Side-chain replacements in a minibinder for a bacterial thioesterase domain

The target was a thioesterase domain-containing protein from the bacterial candidate phyla: MYLIRCYTPARVRGPAGAAHGGIVAAYLDEILGAAVVRATGRISVTGELTVRDVRPAPTETPLLGRGRLVADHGRYVDVEGSLEEFDAARVVATARGRFFPFATAGVTPGSAAS

The starting design was an 89-residue minibinder: QWALFRALFPDDDGNRYPLPYEPSEESLAALSPATRAEIAALDARWEERIARFRARKRRRGERITLESLKRFFRPYFAELEEIIRRARQ

Computed backbone of the complex, before any changes:
Amino acid sequence: MYLIRCYTPARVRGPAGAAHGGIVAAYLDEILGAAVVRATGRISVTGELTVRDVRPAPTETPLLGRGRLVADHGRYVDVEGSLEEFDAARVVATARGRFFPFATAGVTPGSAAS
Amino acid sequence: QWALFRALFPDDDGNRYPLPYEPSEESLAALSPATRAEIAALDARWEERIARFRARKRRRGERITLESLKRFFRPYFAELEEIIRRARQ
Repeated sequence: MYLIRCYTPARVRGPAGAAHGGIVAAYLDEILGAAVVRATGRISVTGELTVRDVRPAPTETPLLGRGRLVADHGRYVDVEGSLEEFDAARVVATARGRFFPFATAGVTPGSAAS
Repeated sequence: QWALFRALFPDDDGNRYPLPYEPSEESLAALSPATRAEIAALDARWEERIARFRARKRRRGERITLESLKRFFRPYFAELEEIIRRARQ
């Protein structure tokens, strides 16, 4: 679970109290990468990230981020996620990603994962 | 199936919001599939808790503040830490 707090001063972030779209994408990239580790036990790098901006992300407002594994193809994994305003439960953005795990010690191929 | 994750965002003064507990990527990568499923079950239970928390605040006409969120989520991080601590014995 992620508690997300976004403090973006109006003069250095997007106009009218909204976070810049590039910042929203960075949040979702972190969320999706963490979802890969939580779901697969593998640390990964981003191959592709697609973000759909649903509505302006308010600055200085708590956001809730979620991520989940969609499919594990071995060499890469597909993940999806979202950001929503915590209070209103309104989705501000969604994302899908393709992430490329690399080998880590202590994470072995699980015959139990079938 | 939803894994809930945190993202920290610096403000103008460079402050980060510290979590009560934040496992490293290495710690997460070392967990068994069974332990990861236990964490996923924790996250699923907390989806219901989030829904109830929102409903309570709306019913009382109260705003959800950062301080109320810190208090609300503190038990989540304690449960997460305990799951990982037990898994490392």

The site spanned a target helix bearing Val37 and Arg38, a strand bearing Arg66 and Gly67, and loops presenting Ile43 and Phe86. The binder met it with a short strand and three helices. All structures and binding changes described here were computational predictions, not experimental observations. Each round modified the baseline, the best design up to that point, and was judged against it. All replacements were in the binder.

Round 1. Changing aspartate 43 to asparagine and arginine 54 to leucine, both in the second helix, was predicted to be severely damaging. Asp43 had formed a salt bridge with target Arg38, and Arg54 another with target Glu84. The variant could not be placed reliably on the target. Loss of charge pairing was a plausible cause, but this round did not separate the replacements.

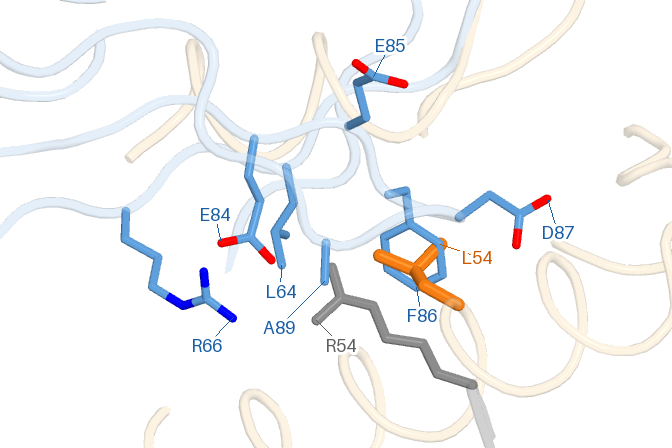
Arginine 54 to leucine, overlaid on the earlier pose near target Glu84 and Phe86, with the old side chain gray, the new one orange and target residues blue. Each close-up shows one of several predicted models, with close polar atoms joined by dashes; only those that persist from model to model count as bonds in the text.

Round 2. Arginine 36 to glutamate, in the same helix, was also predicted to be severely damaging. The arginine had rested against target Arg38, Thr40 and Gly41, and no dependable pose remained. These residues lay at the carboxyl end of a helix, where exposed carbonyl oxygens may have disfavored a negative charge.

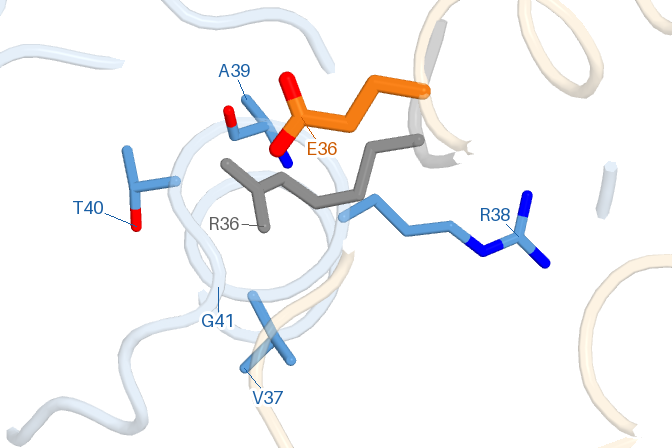
Arginine 36 to glutamate, overlaid on the earlier pose near target Arg38 and Gly41.

Round 3. In the first helix, leucine 28 to aspartate was predicted to be highly damaging. Leucine had covered target Val37, whereas aspartate only grazed target Thr104. The binder shifted, and its Trp2 left target Arg66 and Gly67. A carboxylate, costly to strip of water, probably suited the nonpolar valine poorly.

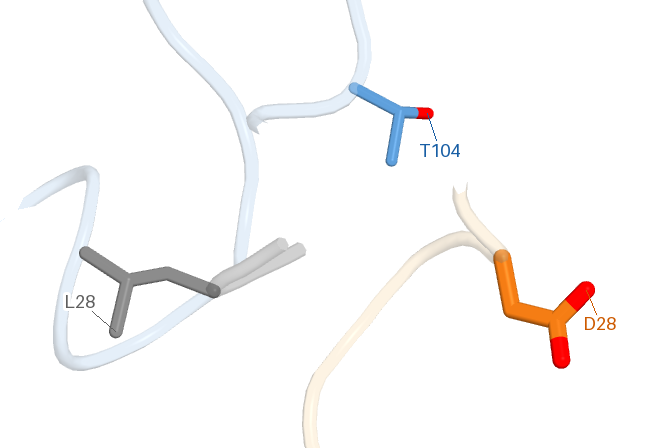
Leucine 28 to aspartate in the new pose, beside target Thr104.

Round 4. Phenylalanine 5 to leucine with arginine 54 to tyrosine was predicted to be severely damaging. From the binder's strand, Phe5 had touched target Tyr2, Ala34, Ala35 and Gly67. No reliable complex emerged, and either the smaller side chain at 5 or the lost charge at 54 could have been responsible.

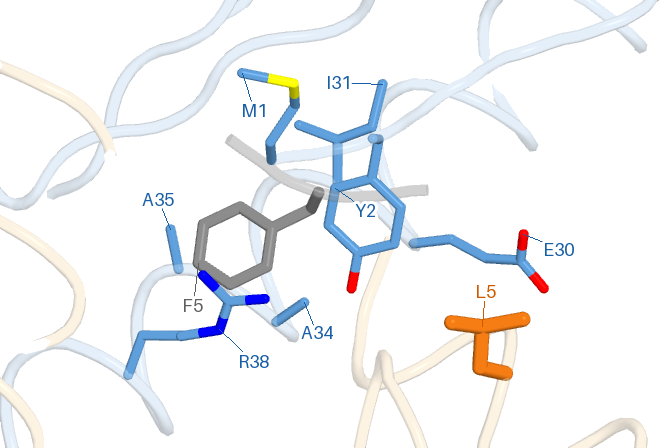
Phenylalanine 5 to leucine, overlaid on the earlier pose near target Tyr2 and Ala34.

Round 5. Alanine 29 to tyrosine, in the first helix, was predicted to be damaging. The alanine had sat against target Ile43, but the tyrosine lay against target Thr108, and binder Ala3 lost its backbone hydrogen bond to target Gly67. The ring may have been too large for the original position.

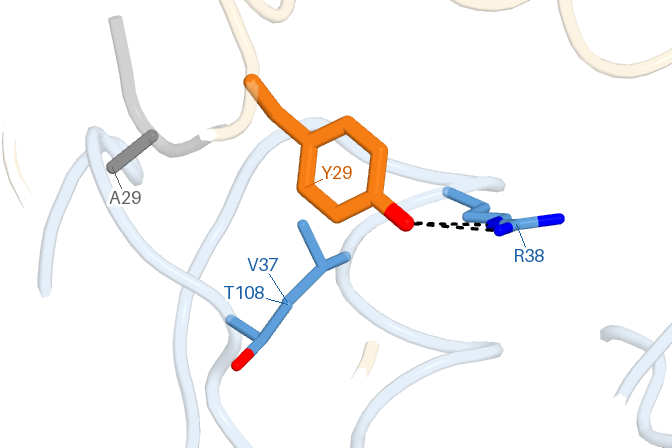
Alanine 29 to tyrosine in the new pose, with target Val37, Arg38 and Thr108.

Round 6. Arginine 6 to proline and alanine 7 to leucine, in the loop after the strand, were together predicted to be advantageous. The old residues had touched target Tyr2 and Ile4, respectively. In a shifted pose, Leu7 nestled among target Tyr27, Leu63 and Leu83 and made a backbone hydrogen bond with Leu63, while Pro6 only brushed the surface. Binder Glu22 gained a salt bridge to target Arg38, although binder Phe5 lost its backbone bond to target Tyr2. Leucine may have buried more nonpolar surface while proline stiffened the loop, but neither was tested alone. Both entered the baseline.

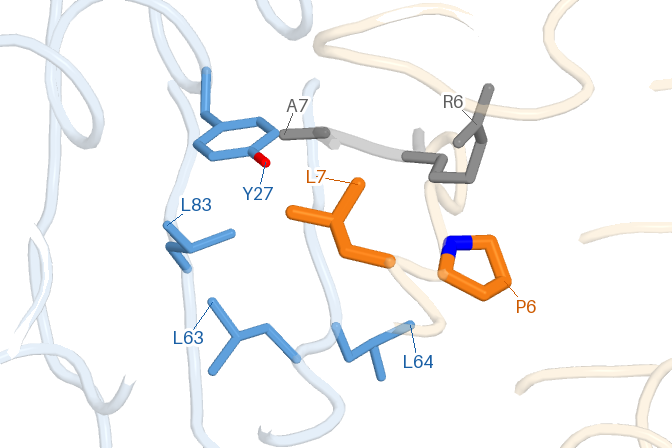
Arginine 6 to proline and alanine 7 to leucine, with target Tyr27, Leu63, Leu64 and Leu83.

Round 7. Arginine 58 to asparagine, in the second helix, was predicted to be tolerated. Neither side chain made a lasting target contact, consistent with the essentially unchanged result. The baseline kept arginine.

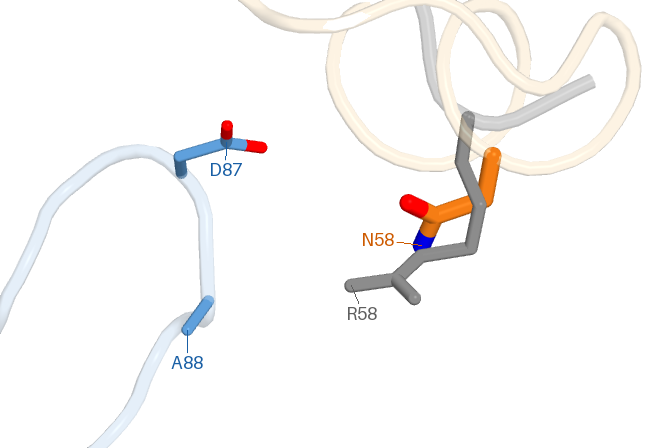
Arginine 58 to asparagine, with target Asp87 and Ala88.

Round 8. Proline 10 to isoleucine, in the loop after the strand, was predicted to be advantageous. Proline had made no persistent contact. Isoleucine reached target Ala19, Ile23 and Tyr27 and formed a backbone hydrogen bond with target Glu60. As the pose adjusted, binder Leu8 took over from Leu7 against target Leu63, bonding to its backbone and also touching Tyr27. Isoleucine offered a branched hydrocarbon, a less constrained backbone and the amide hydrogen that proline lacks, any of which may have helped. It joined the baseline.

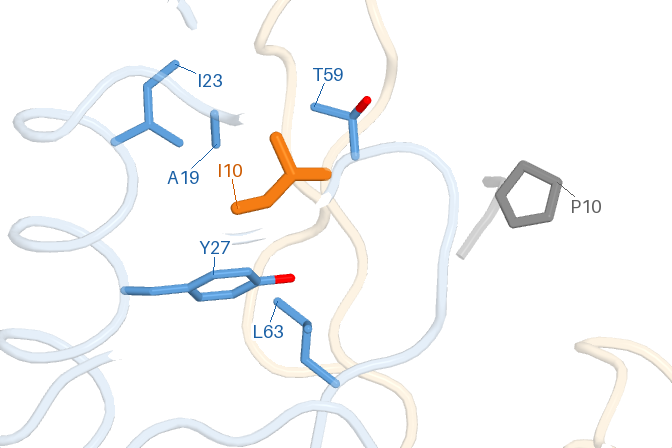
Proline 10 to isoleucine in the new pose, with target Ala19, Ile23 and Tyr27.

Round 9. Arginine 36 to leucine was predicted to be neutral and was not retained. Leucine stayed against target Arg38 but gave up the hydrogen bond to its backbone and the contact with target Gly41. Positive charge thus seemed dispensable here, suggesting that the earlier glutamate had suffered from its negative charge.

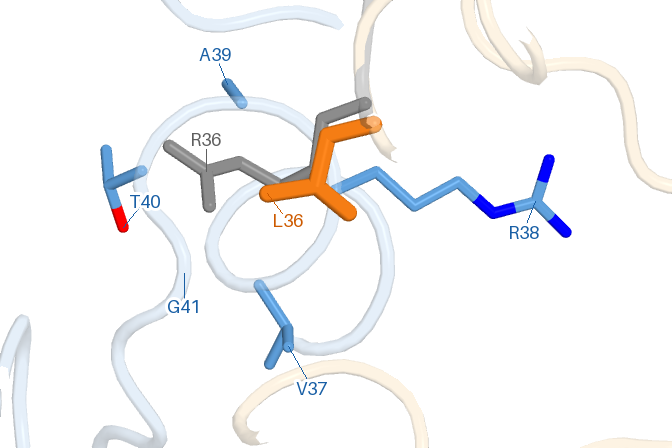
Arginine 36 to leucine, beside target Arg38 and Gly41.

Round 10. Returning isoleucine 10 to proline while changing alanine 29 to glutamine was predicted to be damaging. Position 10 disengaged, and binder Leu8 lost target Tyr27 and Leu63. Gln29 left target Ile43 and only skimmed target Thr104 and Ala105. Undoing round 8 could have explained the decline, so the glutamine's share remained uncertain.

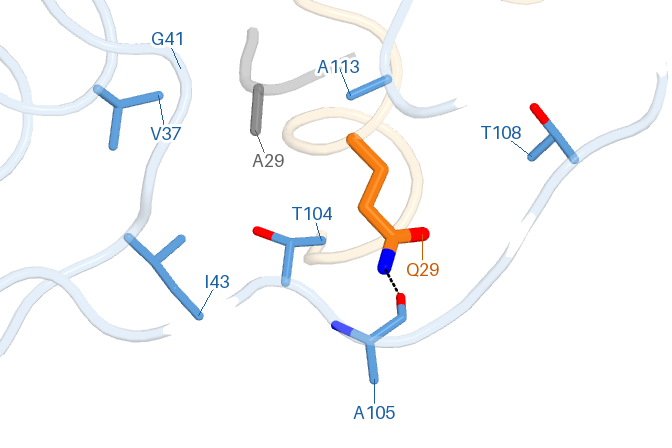
Alanine 29 to glutamine, with target Ile43, Thr104 and Ala105.

Round 11. The loop replacements proline 6 to alanine and phenylalanine 9 to methionine were predicted to be highly damaging. Phe9 had lain along target Glu60, Thr61 and Pro62, its backbone bonded to target Tyr27. Met9 instead met target Met1 and Leu3, Ala6 drifted toward the same terminal segment, and binder Leu8 lost its hold on target Leu63. Greater flexibility, loss of the aromatic ring, or both may have unseated the loop.

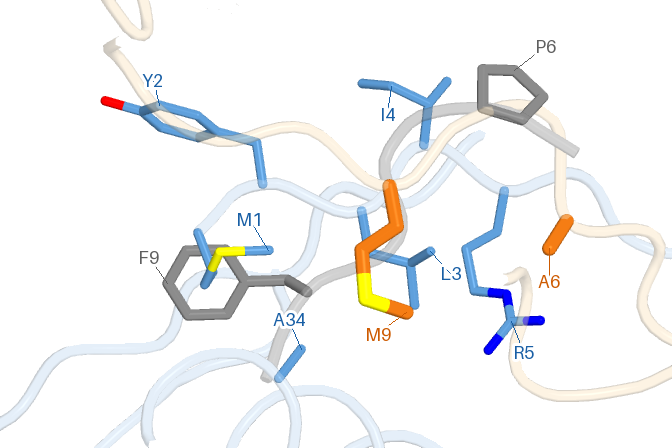
Proline 6 to alanine and phenylalanine 9 to methionine, with target Met1, Leu3 and Ile4.

Round 12. Phenylalanine 53 to leucine, in the second helix, was predicted to be tolerated, without gain. Both side chains contacted target Phe86, so nonpolar bulk apparently sufficed without an aromatic ring. Phenylalanine stayed in the baseline.

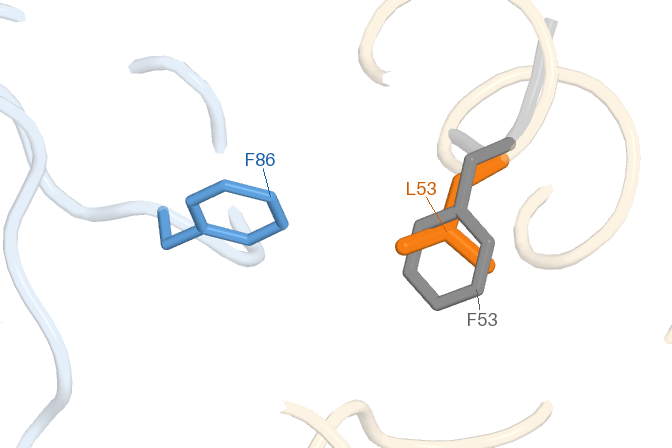
Phenylalanine 53 to leucine, beside target Phe86.

Round 13. Made alone, arginine 54 to leucine was predicted to be severely damaging. Despite lying near the like charge of target Arg66, arginine had paired with target Glu84, hydrogen-bonded to the backbone of Phe86 and leaned on Phe86 and Ala89. Leucine held no stable contact, and the binder adopted a different pose. Arginine's reach and charged tip probably anchored this helix, and their loss might have sufficed to explain round 1.

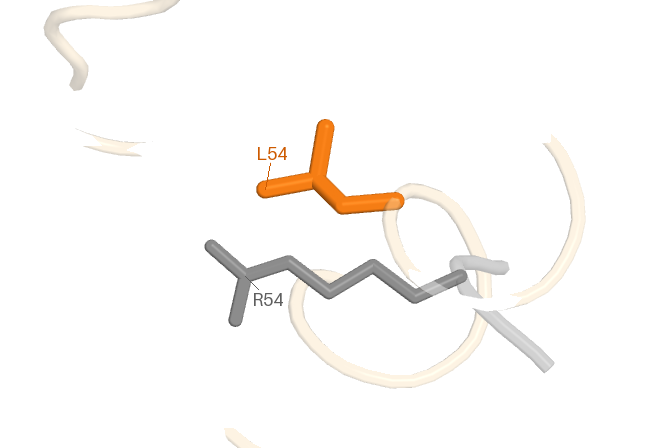
Arginine 54 to leucine in the new pose, with no target residue near enough to draw.

Round 14. Leucine 8 to valine in the loop, combined with isoleucine 39 to leucine in the second helix, was predicted to be damaging. Position 8 left target Tyr27 and Leu63 and formed backbone bonds with target Tyr2 and Ile4 as the pose shifted. Ile39 had pressed against target Arg38, which Leu39 scarcely reached. These contacts did not reveal which replacement had caused the rearrangement.

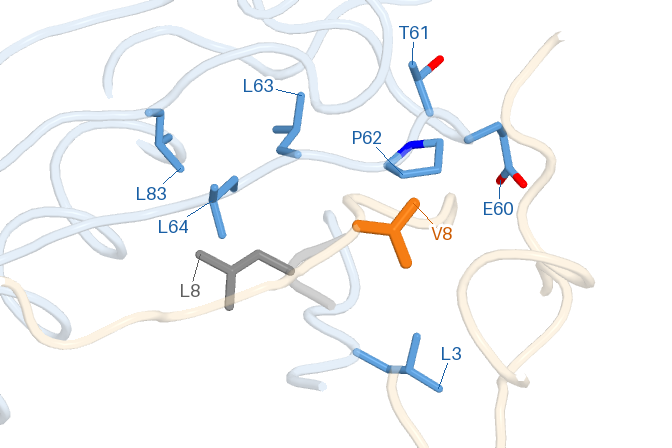
Leucine 8 to valine, with target Leu3, Glu60, Thr61 and Pro62.

Round 15. By itself, leucine 8 to valine was predicted to be tolerated. Valine preserved the contacts with target Tyr27 and Leu63, including the backbone bond, and also touched target Leu83. The preceding decline therefore probably arose from Leu39 or from the combination. With no gain, the baseline kept Leu8.

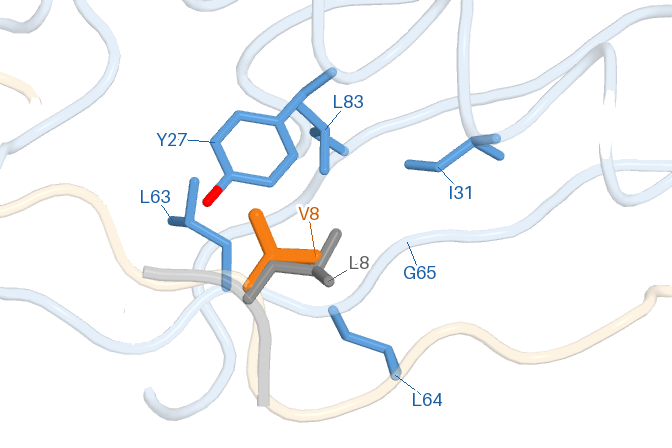
Leucine 8 to valine, with target Tyr27, Leu63 and Leu83.

Round 16. Glutamate 26 to methionine, in the first helix, was predicted to be neutral and was not adopted. Either residue lay against target Ile43, suggesting that this contact needed only the methylene groups they share.

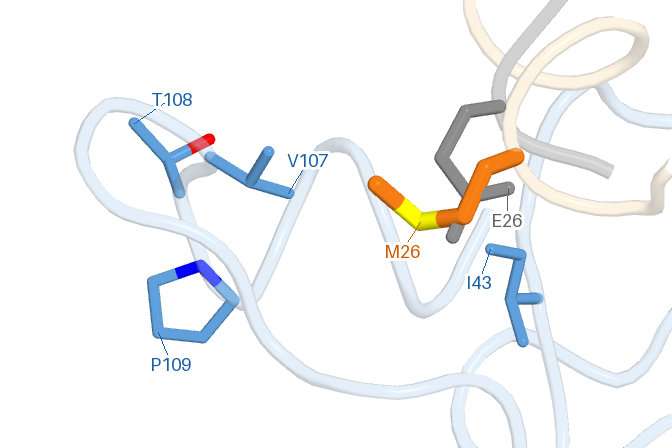
Glutamate 26 to methionine, with target Ile43 and Thr108.

Round 17. Aspartate 13 to glutamate and leucine 19 to lysine, both in the long loop, were predicted to be tolerated. Neither original residue had engaged the target consistently. Glu13 just reached target Pro9 and Arg13, and Lys19 stayed free, which probably explained the lack of change. Neither was carried forward.

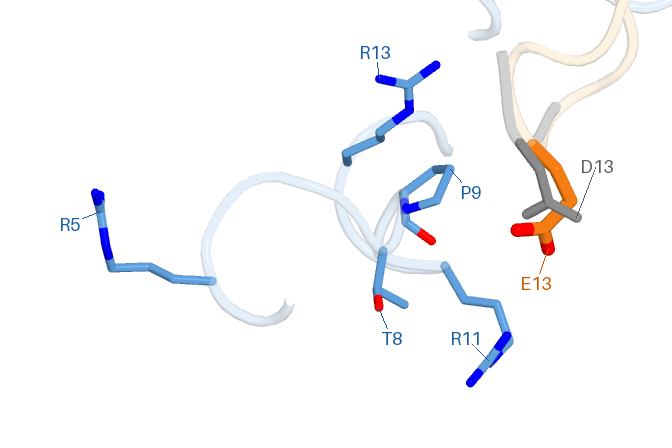
Aspartate 13 to glutamate, near target Pro9 and Arg13.

Round 18. Aspartate 43 to asparagine with arginine 54 to phenylalanine was predicted to be severely damaging. The binder lost the charges that had paired with target Arg38 and Glu84, and no trustworthy pose was found. The result fitted a need for Arg54 but again left the effect of Asn43 unresolved.

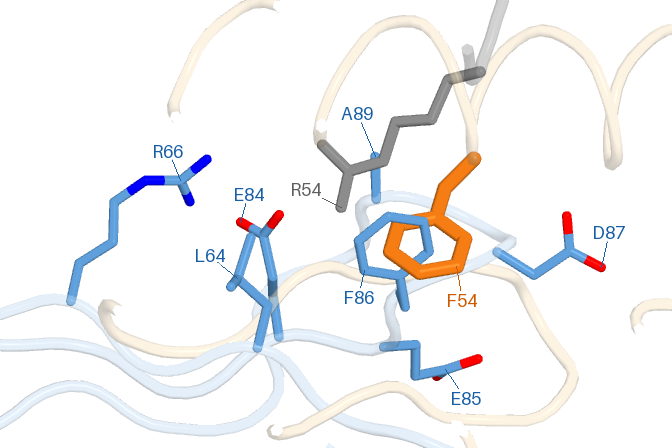
Arginine 54 to phenylalanine, overlaid on the earlier pose near target Glu84 and Phe86.

Round 19. Phenylalanine 9 to leucine and arginine 16 to phenylalanine, both in the long loop, were predicted to be highly damaging. Arg16 had lain against target Tyr27 and formed a salt bridge with target Glu30. In a different pose, Phe16 had no regular partner, and Leu9 had left the target's Glu60 to Pro62 stretch for Met1, Leu3, Ile31 and Ala34. Either replacement could have released the loop.

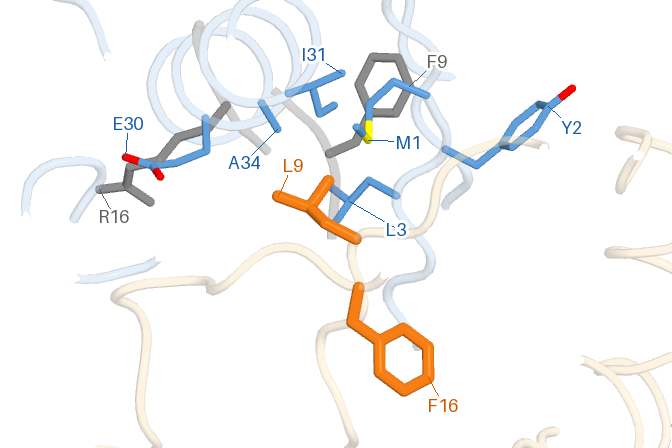
Phenylalanine 9 to leucine and arginine 16 to phenylalanine, with target Met1, Leu3, Glu30 and Ile31.

The best design was that of round 8, carrying Pro6, Leu7 and Ile10. Together these replacements were predicted to be strongly advantageous over the start, and the interface was modelled with confidence.

Its sequence was: QWALFPLLFIDDDGNRYPLPYEPSEESLAALSPATRAEIAALDARWEERIARFRARKRRRGERITLESLKRFFRPYFAELEEIIRRARQ

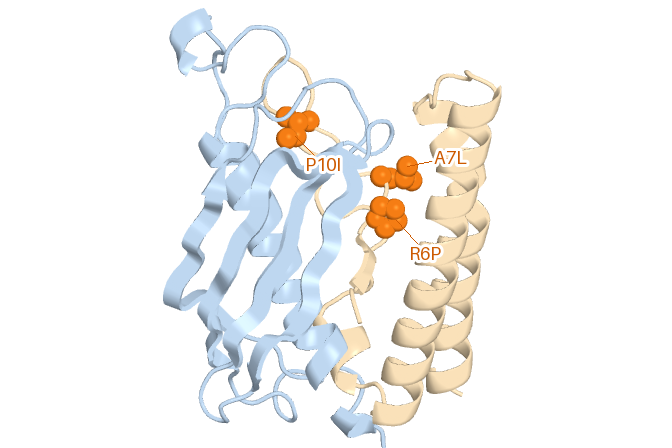
The final complex, with the target pale blue, the binder pale orange and the side chains that differ from the start as orange spheres.

The predictions favored a binder whose strand and following loop made backbone hydrogen bonds along target Gly67, Gly65, Leu63 and Glu60 while covering the neighboring helix with nonpolar side chains. That meant Phe5 against target Ile31 and Ala34, leucine or valine at 8, and isoleucine rather than proline at 10 beside target Ile23 and Tyr27. Binder Pro6 and Leu7 were favored as a pair. Phe9 and Arg16 also appeared worth keeping, although each was replaced only in combination.

On the binder's helices, the predictions favored arginine at 54 for target Glu84 and the Phe86 backbone, leucine at 28 for target Val37, and a small residue at 29 for target Ile43. Position 53 accepted either phenylalanine or leucine, and position 36 either arginine or leucine. Support for binder Ile39 and Asp43, both facing target Arg38, was less direct. The choices to avoid, by these predictions, were acidic residues at 28 or 36, a bulky ring at 29, and an uncharged side chain in place of Arg54.